# Interface substitutions in an antibody Fv against a SoxXA-binding protein

The target was a SoxXA-binding protein from Gammaproteobacteria.

Target sequence: MNRTRGTRLTLLLPCAVLALTMGQAQATTCDATASIDTATKAVSTAKKAGGEWRLIDKSTGSASQPISKLLKVAKKKLKAGESDEACRIAIKVAWAADMGLAQAKSQANAQPTY

Starting Fv: VH: QVQLQESGPGLVKPSETLSLTCTVSGFSVRDFFWHWVRQAPGKGLEWLGVINITGNTFYNTPFTSRLTISVDTSKNQFSLKLSSVTAADTAVYYCARSSNKPFDHWGQGTLVTVSS VL: EIVLTQSPDFQSVTPKEKVTITCRASQSVGTNLHWYQQKPDQSPKLLIKHASTLESGIPSRFSGSGSGTDFTLTINSLEAEDAATYYCQQSGKGVPTFGQGTKLEIK

Predicted complex (target, then binder):
Amino acid sequence: MNRTRGTRLTLLLPCAVLALTMGQAQATTCDATASIDTATKAVSTAKKAGGEWRLIDKSTGSASQPISKLLKVAKKKLKAGESDEACRIAIKVAWAADMGLAQAKSQANAQPTY
Amino acid sequence: QVQLQESGPGLVKPSETLSLTCTVSGFSVRDFFWHWVRQAPGKGLEWLGVINITGNTFYNTPFTSRLTISVDTSKNQFSLKLSSVTAADTAVYYCARSSNKPFDHWGQGTLVTVSS
Amino acid sequence: EIVLTQSPDFQSVTPKEKVTITCRASQSVGTNLHWYQQKPDQSPKLLIKHASTLESGIPSRFSGSGSGTDFTLTINSLEAEDAATYYCQQSGKGVPTFGQGTKLEIK
Repeated sequence: MNRTRGTRLTLLLPCAVLALTMGQAQATTCDATASIDTATKAVSTAKKAGGEWRLIDKSTGSASQPISKLLKVAKKKLKAGESDEACRIAIKVAWAADMGLAQAKSQANAQPTY
Repeated sequence: QVQLQESGPGLVKPSETLSLTCTVSGFSVRDFFWHWVRQAPGKGLEWLGVINITGNTFYNTPFTSRLTISVDTSKNQFSLKLSSVTAADTAVYYCARSSNKPFDHWGQGTLVTVSS
Repeated sequence: EIVLTQSPDFQSVTPKEKVTITCRASQSVGTNLHWYQQKPDQSPKLLIKHASTLESGIPSRFSGSGSGTDFTLTINSLEAEDAATYYCQQSGKGVPTFGQGTKLEIK
């Protein structure tokens, strides 16, 4: 029998007509939970070494924040279902933590210069 | 569109200070990490250092005593000073942007020659 | 410091053929390895981020794979415009570092 003609045609066509997100793909696939876990470890290590940086990130407006507070923002974004934003913040925070740790280690090993 | 443009003297004498500026348009310097990378003629890429808007810096180990990176938010610029230069510092200097580890935007590069 | 070693240093290739470039890290970098293309007299251009994610605007003939210490850039059907030097770059630990580069020329 002719089951090829569903009654759902009228409801689906108006939404699917445009080249919605089919242009340039959002190429980044990111595990927000894993990114936050990585950032959590990196921030803890950087803090203990005295290498916690402060950043400005659009998620907190124009004020600088320690990366530990930005990590809390990423966790709230994940809980709210905003996985892409959670990932963006977490990756940024993790890298800033790694750079801050590396900076702290280089100062601990360097001779003083004047 | 985001653009980075290096500027500064193309010729610097040995023992003097190399000074470059990167002008950023299309974005505020407040939002990202800002890097300097160089490439000696015929050679590969060498990362020099990074600055964020709050003034935190991290420099590649060989440069920690000679390199200063700074930011000027009023001009939307960040800058590089490399003191006590030699011929080994002759290179194309690039400014670059990152937000999540890769360098996703690069300036055109500017050649700096260190010669008497 | 993490050393990245690319292979080969140089390759002359025929159009439409598959090209494979490898990058080996001296320590694990997870997936924090990125690939750049640099054409003569141009600045580097990001191709692949985080080992395997294609940057927006990059042709689908480019792909990346690997994790840990062993990574591969693949060009599935080489075009004449792909003649360039290719660099891997790690952001997994401390100082970001680049591979020494792989120069591709067209026969």

The site on the target combined a helical face, bearing Ile91, Lys92, Trp95, Ala96, Met99 and Gln103, with a loop running from Trp53 to Asp57. The starting Fv met it through the three complementarity-determining regions (CDRs) of the heavy chain. Binder residues are labelled heavy or light, and numbering is sequential along each chain. All structures and binding effects described here were predicted by computation, not measured. Each mutant was built on, and compared with, the best design up to that point, called the template.

## 1. Heavy Asn100

The binder with glycine in place of heavy Asn100 was predicted to bind more avidly than the starting Fv. In CDR-H3, the asparagine had rested against target Ile91, whereas glycine only grazed Ile91 and Trp95. Since packing decreased, the benefit may have come from reduced crowding or a freer backbone beside the helix. This mutant became the template.

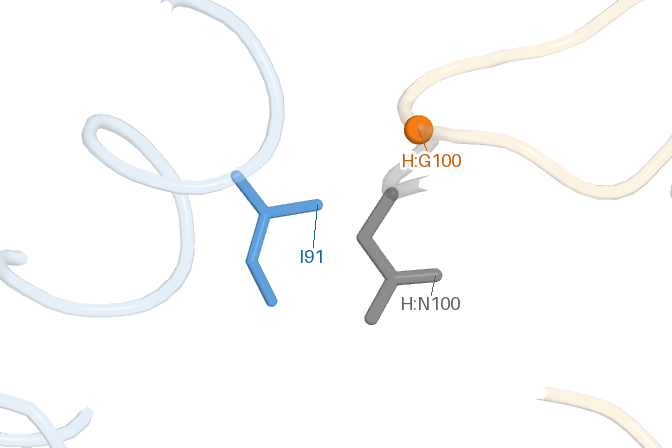
Glycine in place of heavy Asn100 near target Ile91, with the old side chain gray, the new residue orange and the target's residues blue. Dashes in these pictures mark polar contacts in a single prediction; some don't hold up in repeat predictions, and the text doesn't count them.

## 2. Heavy Phe33, Asn52 and Ser98

The mutant with lysine in place of heavy Phe33, serine in place of heavy Asn52 and glycine in place of heavy Ser98 lost a great deal of predicted affinity and could not be placed reliably on the target. Phe33 had bridged target Trp53, Leu55, Lys92, Trp95 and Ala96, Asn52 had hydrogen-bonded to the target Arg54 backbone, and Ser98 had made little contact. A charge in that largely hydrophobic patch was a plausible cause, although it was not isolated.

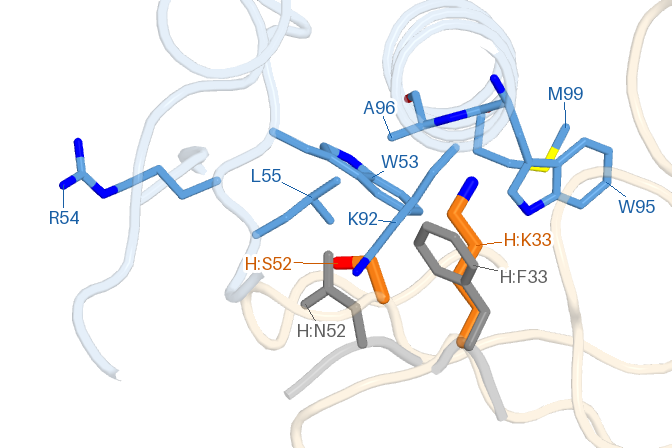
Lysine and serine in place of heavy Phe33 and Asn52, laid onto the template's pose near target Trp53, Arg54, Leu55 and Trp95.

## 3. Light Ser91

Threonine in place of light Ser91 was neutral for predicted binding. The added methyl group in CDR-L3 turned a glancing contact with target Trp95 into packing, apparently too small a gain to matter. The template was retained.

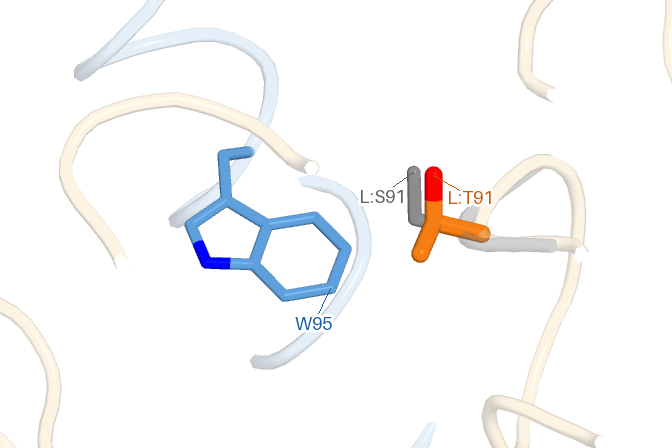
Threonine in place of light Ser91, beside target Trp95.

## 4. Heavy Phe58 and Ser99, light Ser91

With valine in place of heavy Phe58, aspartate in place of heavy Ser99 and threonine in place of light Ser91, the binder was expected to bind more avidly than the template. The smaller valine, in CDR-H2, kept target Met99 and Gln103 and exchanged Ala102 for Trp53. The aspartate and threonine only brushed target Lys92 and Trp95, respectively. Heavy Lys101 gained packing on target Ile91, while heavy Asn52 lost its hydrogen bond to the target loop.

Threonine alone had been neutral, which pointed to a better fit of valine or to an acid near a target lysine, but these effects were not separated. All three substitutions were carried forward.

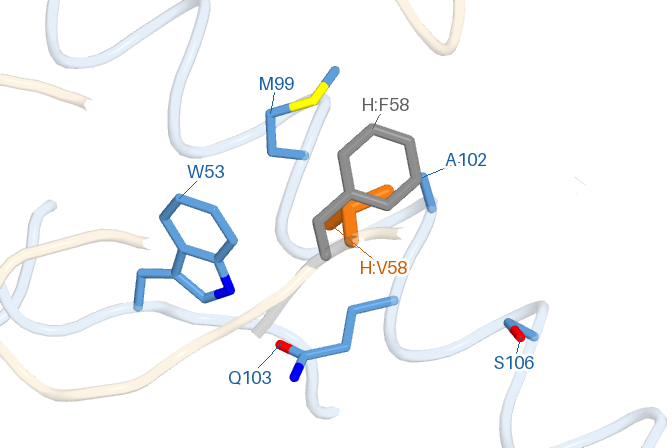
Valine in place of heavy Phe58, with target Trp53, Met99, Ala102 and Gln103.

## 5. Heavy Arg30

The mutant with serine in place of heavy Arg30 kept its predicted affinity. Packing between this CDR-H1 position and target Ile56 faded, while heavy Phe33 gained target Ala96 and heavy Thr54 gained target Arg54. The arginine's contact seemed dispensable or easily offset, and the template was unchanged.

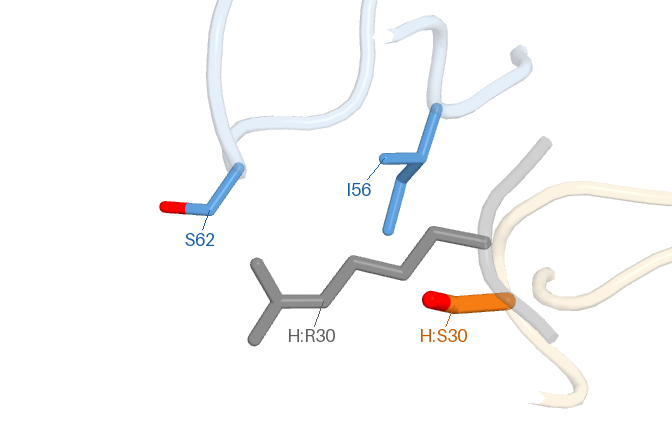
Serine in place of heavy Arg30, near target Ile56 and Ser62.

## 6. Heavy Gly100

Aspartate in place of heavy Gly100 hurt predicted binding. Glycine had skimmed target Lys92 and Trp95, whereas aspartate lay against Ile91, as the original asparagine had. Heavy Arg30 also lost target Ile56. With both an amide and an acid faring worse than glycine, size or backbone freedom was a likelier explanation than charge alone.

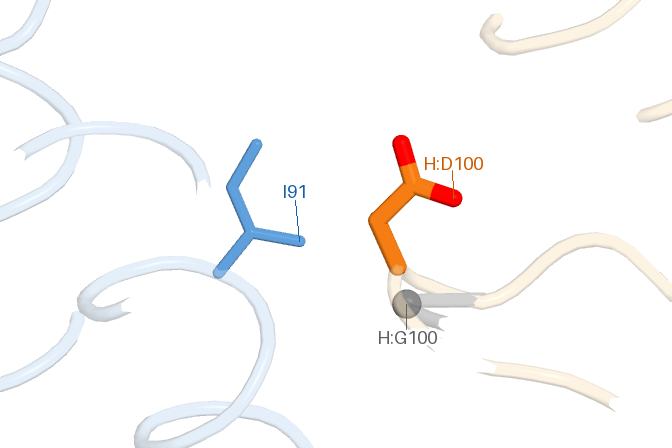
Aspartate in place of heavy Gly100 near target Ile91, with the template laid onto the mutant's pose.

## 7. Heavy Asn52 and Ile53, light Leu54

The binder with tyrosine in place of heavy Asn52, methionine in place of heavy Ile53 and aspartate in place of light Leu54 was predicted to bind about as avidly as the template. Tyrosine kept target Leu55 and traded packing on Trp53 for a hydrogen bond to the Ile56 backbone. Methionine met target Ile56 as isoleucine had, and the light position stayed out of regular contact. The exchanges may have balanced, and none was adopted.

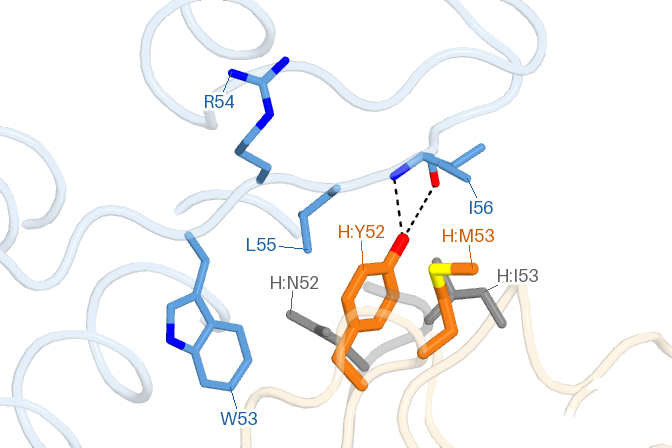
Tyrosine and methionine in place of heavy Asn52 and Ile53, along target Trp53 to Ile56.

## 8. Heavy Thr54, Thr57 and Lys101

The mutant with tyrosine in place of heavy Thr54, phenylalanine in place of heavy Thr57 and tryptophan in place of heavy Lys101 lost predicted affinity. All three rings found packing, but the threonines' hydrogen bonds to target Arg54 and Gln103 passed to neighbouring residues as the Fv shifted. Heavy Phe33 lost target Lys92, and heavy His35 lost target Trp95. The combined bulk seemed to add peripheral contact at the expense of the centre.

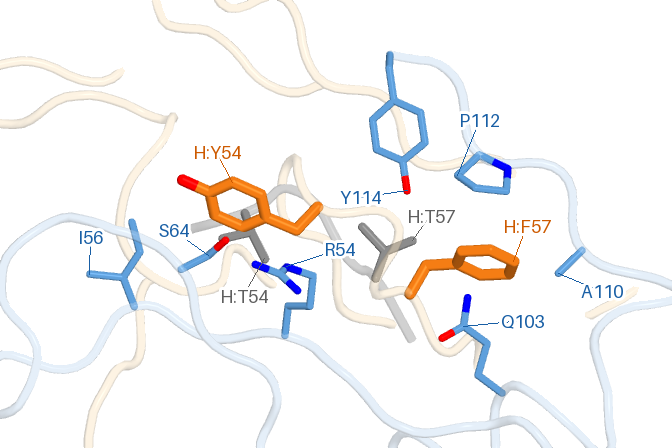
Tyrosine and phenylalanine in place of heavy Thr54 and Thr57, with target Arg54, Ile56, Ser64, Gln103, Ala110 and Pro112.

## 9. Heavy Arg30

Lysine in place of heavy Arg30 was computed to be neutral for binding. It preserved the charge but scarcely reached target Ile56, and heavy Thr54 picked up target Arg54. As with serine, this suggested a tolerant position, and arginine stayed in the template.

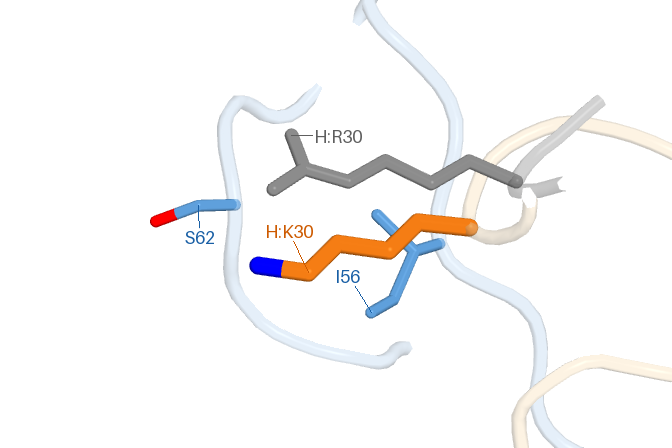
Lysine in place of heavy Arg30, near target Ile56 and Ser62.

## 10. Heavy Asn52, Thr57 and Gly100

With glycine in place of heavy Asn52, alanine in place of heavy Thr57 and glutamine in place of heavy Gly100, the binder was expected to bind less avidly than the template. The new glycine gave up packing on target Trp53 and Leu55, and glutamine reached target Arg88. Alanine retained the hydrogen bond to target Gln103, which was made by the binder's backbone. Lost loop packing or a side chain at heavy position 100 could each have contributed.

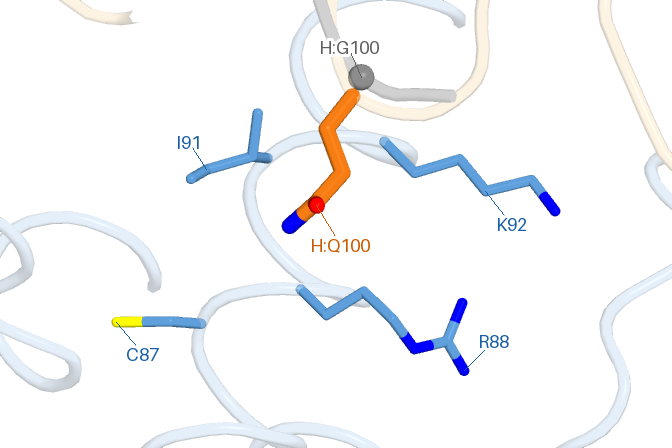
Glutamine in place of heavy Gly100, with target Cys87, Arg88, Ile91 and Lys92.

## 11. Heavy Asp31 and Asn56, light Leu54

The mutant with arginine in place of heavy Asp31, leucine in place of heavy Asn56 and tyrosine in place of light Leu54 lost modelled affinity. The CDR-H1 aspartate had sat near the like charge of target Asp57, but had also hydrogen-bonded with target Lys58 and Lys92; arginine merely lay against target Ile56. Leucine met target Gln103 instead of Trp53, and tyrosine made no lasting contact. The Fv shifted, and this disruption may have outweighed any relief of repulsion.

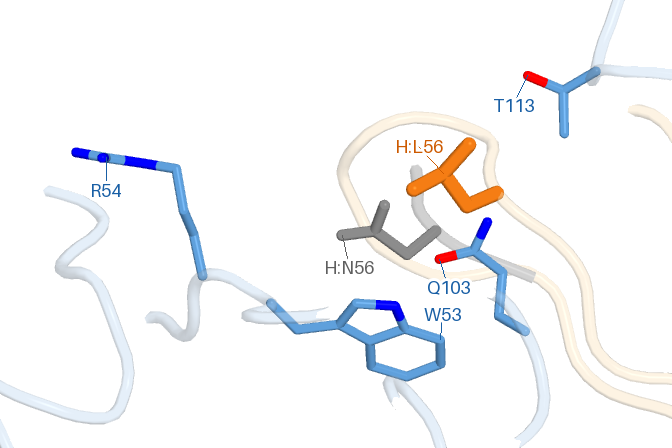
Leucine in place of heavy Asn56, with target Trp53, Arg54 and Gln103.

## 12. Heavy Val50

Tryptophan in place of heavy Val50 severely hurt predicted binding. The CDR-H2 valine had packed directly against target Trp95, and no dependable model of the mutant complex emerged. An indole ring probably could not fit the space that valine filled.

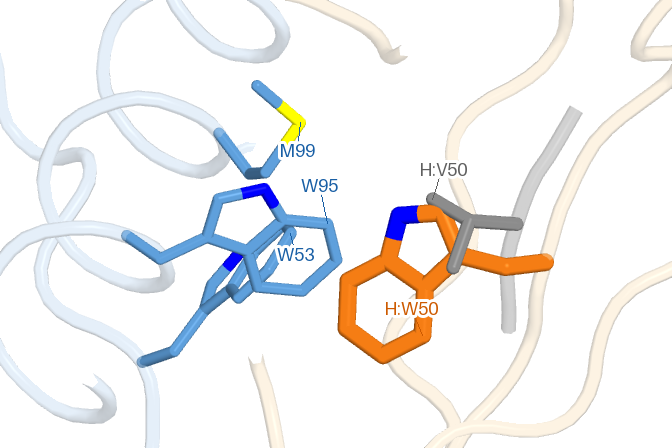
Tryptophan in place of heavy Val50, with target Trp53, Trp95 and Met99.

## 13. Heavy Asp31

The binder with asparagine in place of heavy Asp31 was predicted to bind about as avidly as the template. The amide removed the like charge beside target Asp57, and the binder's backbone still hydrogen-bonded to target Lys92. However, packing on target Asp57 and Lys58 disappeared, as did the bond to the Lys58 backbone. These effects possibly cancelled, and aspartate was retained.

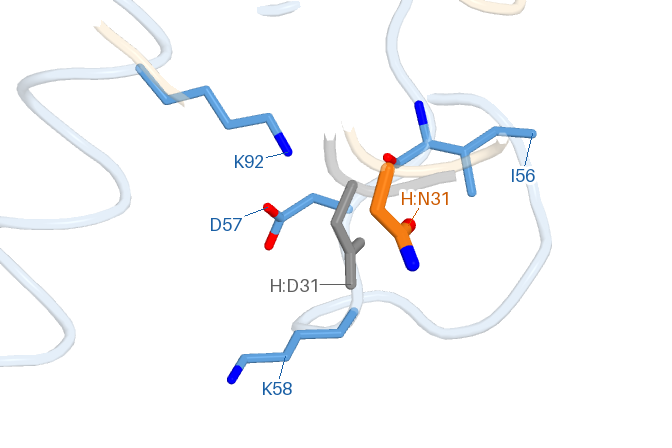
Asparagine in place of heavy Asp31, with target Asp57, Lys58 and Lys92.

## 14. Heavy Val58 and Gly100, light Gly92

The mutant with asparagine in place of heavy Val58, tyrosine in place of heavy Gly100 and arginine in place of light Gly92 lost computed affinity. Asparagine kept valine's partners, setting a polar amide against target Trp53 and Met99. Tyrosine leaned on target Lys92, arginine hardly touched target Asp98, and heavy Asn52 exchanged packing on target Trp53 for a hydrogen bond to Arg54. Polarity at heavy position 58 and bulk at 100 were both plausible costs.

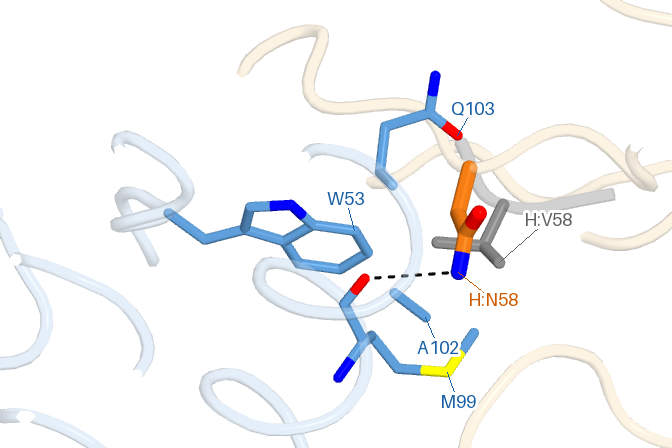
Asparagine in place of heavy Val58, with target Trp53, Met99, Ala102 and Gln103.

## 15. Heavy Lys101

Isoleucine in place of heavy Lys101 was neutral for modelled binding. This CDR-H3 position kept target Ile91, although both it and heavy Val50 lost target Trp95. The lysine's charge therefore seemed unnecessary, an aliphatic surface serving about as well. The template remained the same.

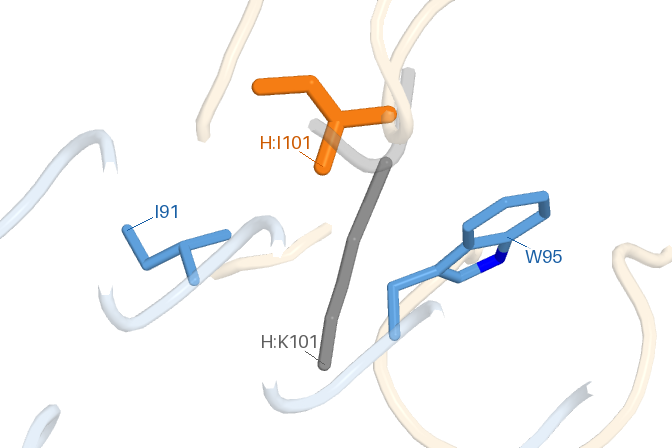
Isoleucine in place of heavy Lys101, with target Ile91 and Trp95.

## 16. Heavy Ile53

The binder with glycine in place of heavy Ile53 was expected to bind more avidly than the template. Glycine lost the contact with target Ile56, but heavy Thr54 took it over. Farther away, heavy Phe33 regained target Ala96 and heavy Asp99 formed a salt bridge with target Arg88. Removing a branched side chain from CDR-H2 may have let the Fv settle better against the helix. This mutant became the template.

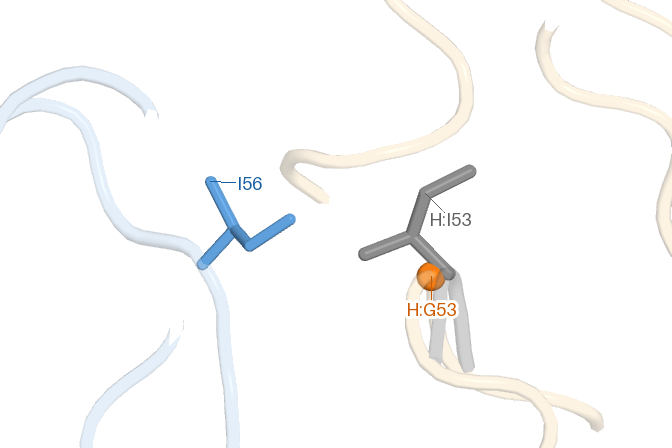
Glycine in place of heavy Ile53, near target Ile56.

## 17. Heavy Phe33

The mutant with tyrosine in place of heavy Phe33 lost predicted affinity. The ring kept target Trp53, Leu55, Lys92 and Trp95, and the hydroxyl hydrogen-bonded to the Lys92 backbone, but packing on target Ala96 was lost. The new bond probably did not repay the cost of burying a polar group in a snug hydrophobic site.

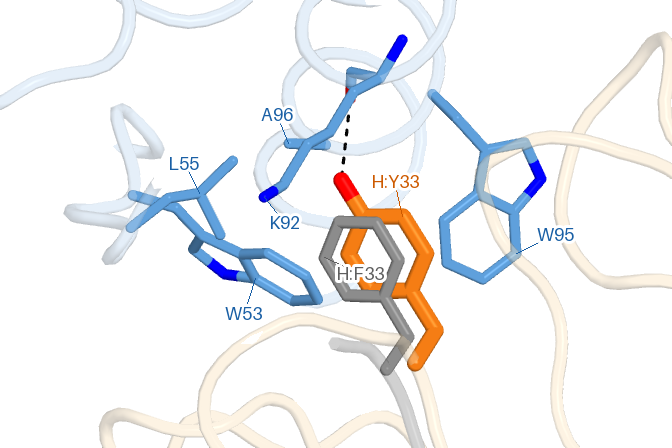
Tyrosine in place of heavy Phe33, with target Trp53, Leu55, Lys92, Trp95 and Ala96.

## 18. Heavy Asn56

Aspartate in place of heavy Asn56 was predicted to be neutral for binding. It stayed against target Trp53 and added a hydrogen bond to target Gln103, while heavy Asp99 gained packing on target Arg88. The added contacts did not explain the unchanged outcome, and the substitution was not adopted.

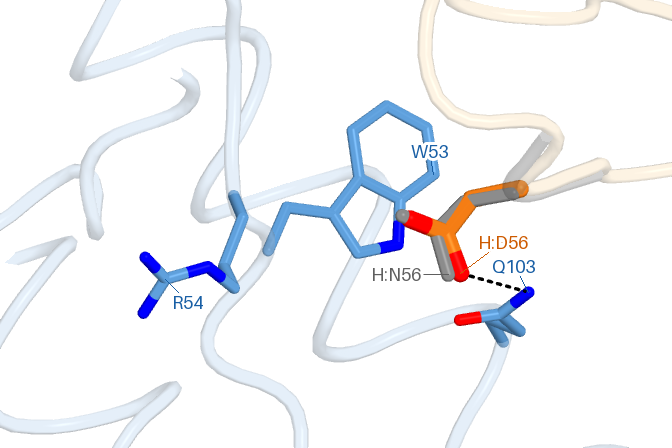
Aspartate in place of heavy Asn56, with target Trp53, Arg54 and Gln103.

## The final design and the preferences of the site

Mutant 16 was the best design overall, with predicted binding far better than that of the starting Fv. It carried glycine in place of heavy Ile53 and Asn100, valine in place of heavy Phe58, aspartate in place of heavy Ser99 and threonine in place of light Ser91. Its interface was modelled with confidence.

Final Fv: VH: QVQLQESGPGLVKPSETLSLTCTVSGFSVRDFFWHWVRQAPGKGLEWLGVINGTGNTVYNTPFTSRLTISVDTSKNQFSLKLSSVTAADTAVYYCARSDGKPFDHWGQGTLVTVSS VL: EIVLTQSPDFQSVTPKEKVTITCRASQSVGTNLHWYQQKPDQSPKLLIKHASTLESGIPSRFSGSGSGTDFTLTINSLEAEDAATYYCQQTGKGVPTFGQGTKLEIK

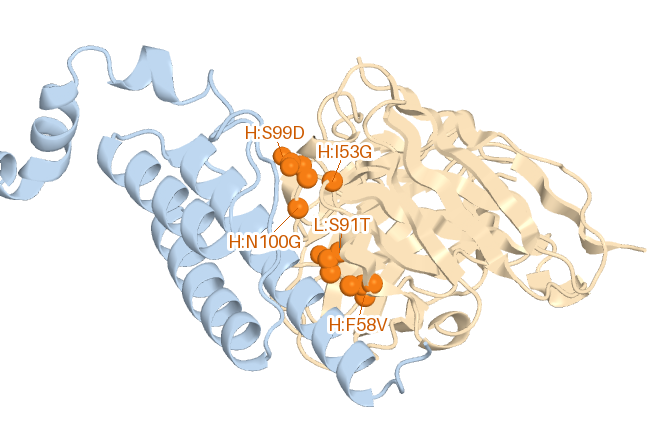
The final complex, with the target pale blue, the binder pale orange and the side chains that differ from the start as orange spheres.

The predictions favored a closely fitted hydrophobic centre, supplied mainly by the heavy chain. Phenylalanine at heavy position 33 spanned the target's loop and helix, while heavy His35, Val50 and Lys101 and light Pro96 packed around target Trp95. Heavy Asn52, Asn56 and a compact, nonpolar Val58 covered target Trp53. Around this centre, heavy Asp31, Thr54 and Thr57 supplied hydrogen bonds, and heavy Asp99 paired with target Arg88 and Lys92, although neither Val58 nor Asp99 was tested alone.

Glycine was favored at heavy positions 53 and 100, even though it made less contact itself. Heavy positions 30, 31, 56 and 101 tolerated the single substitutions tried. The predictions argued against polar or charged groups at heavy position 33, a large ring at heavy position 50, a side chain at heavy position 100, and several bulky additions that together moved the Fv on its site.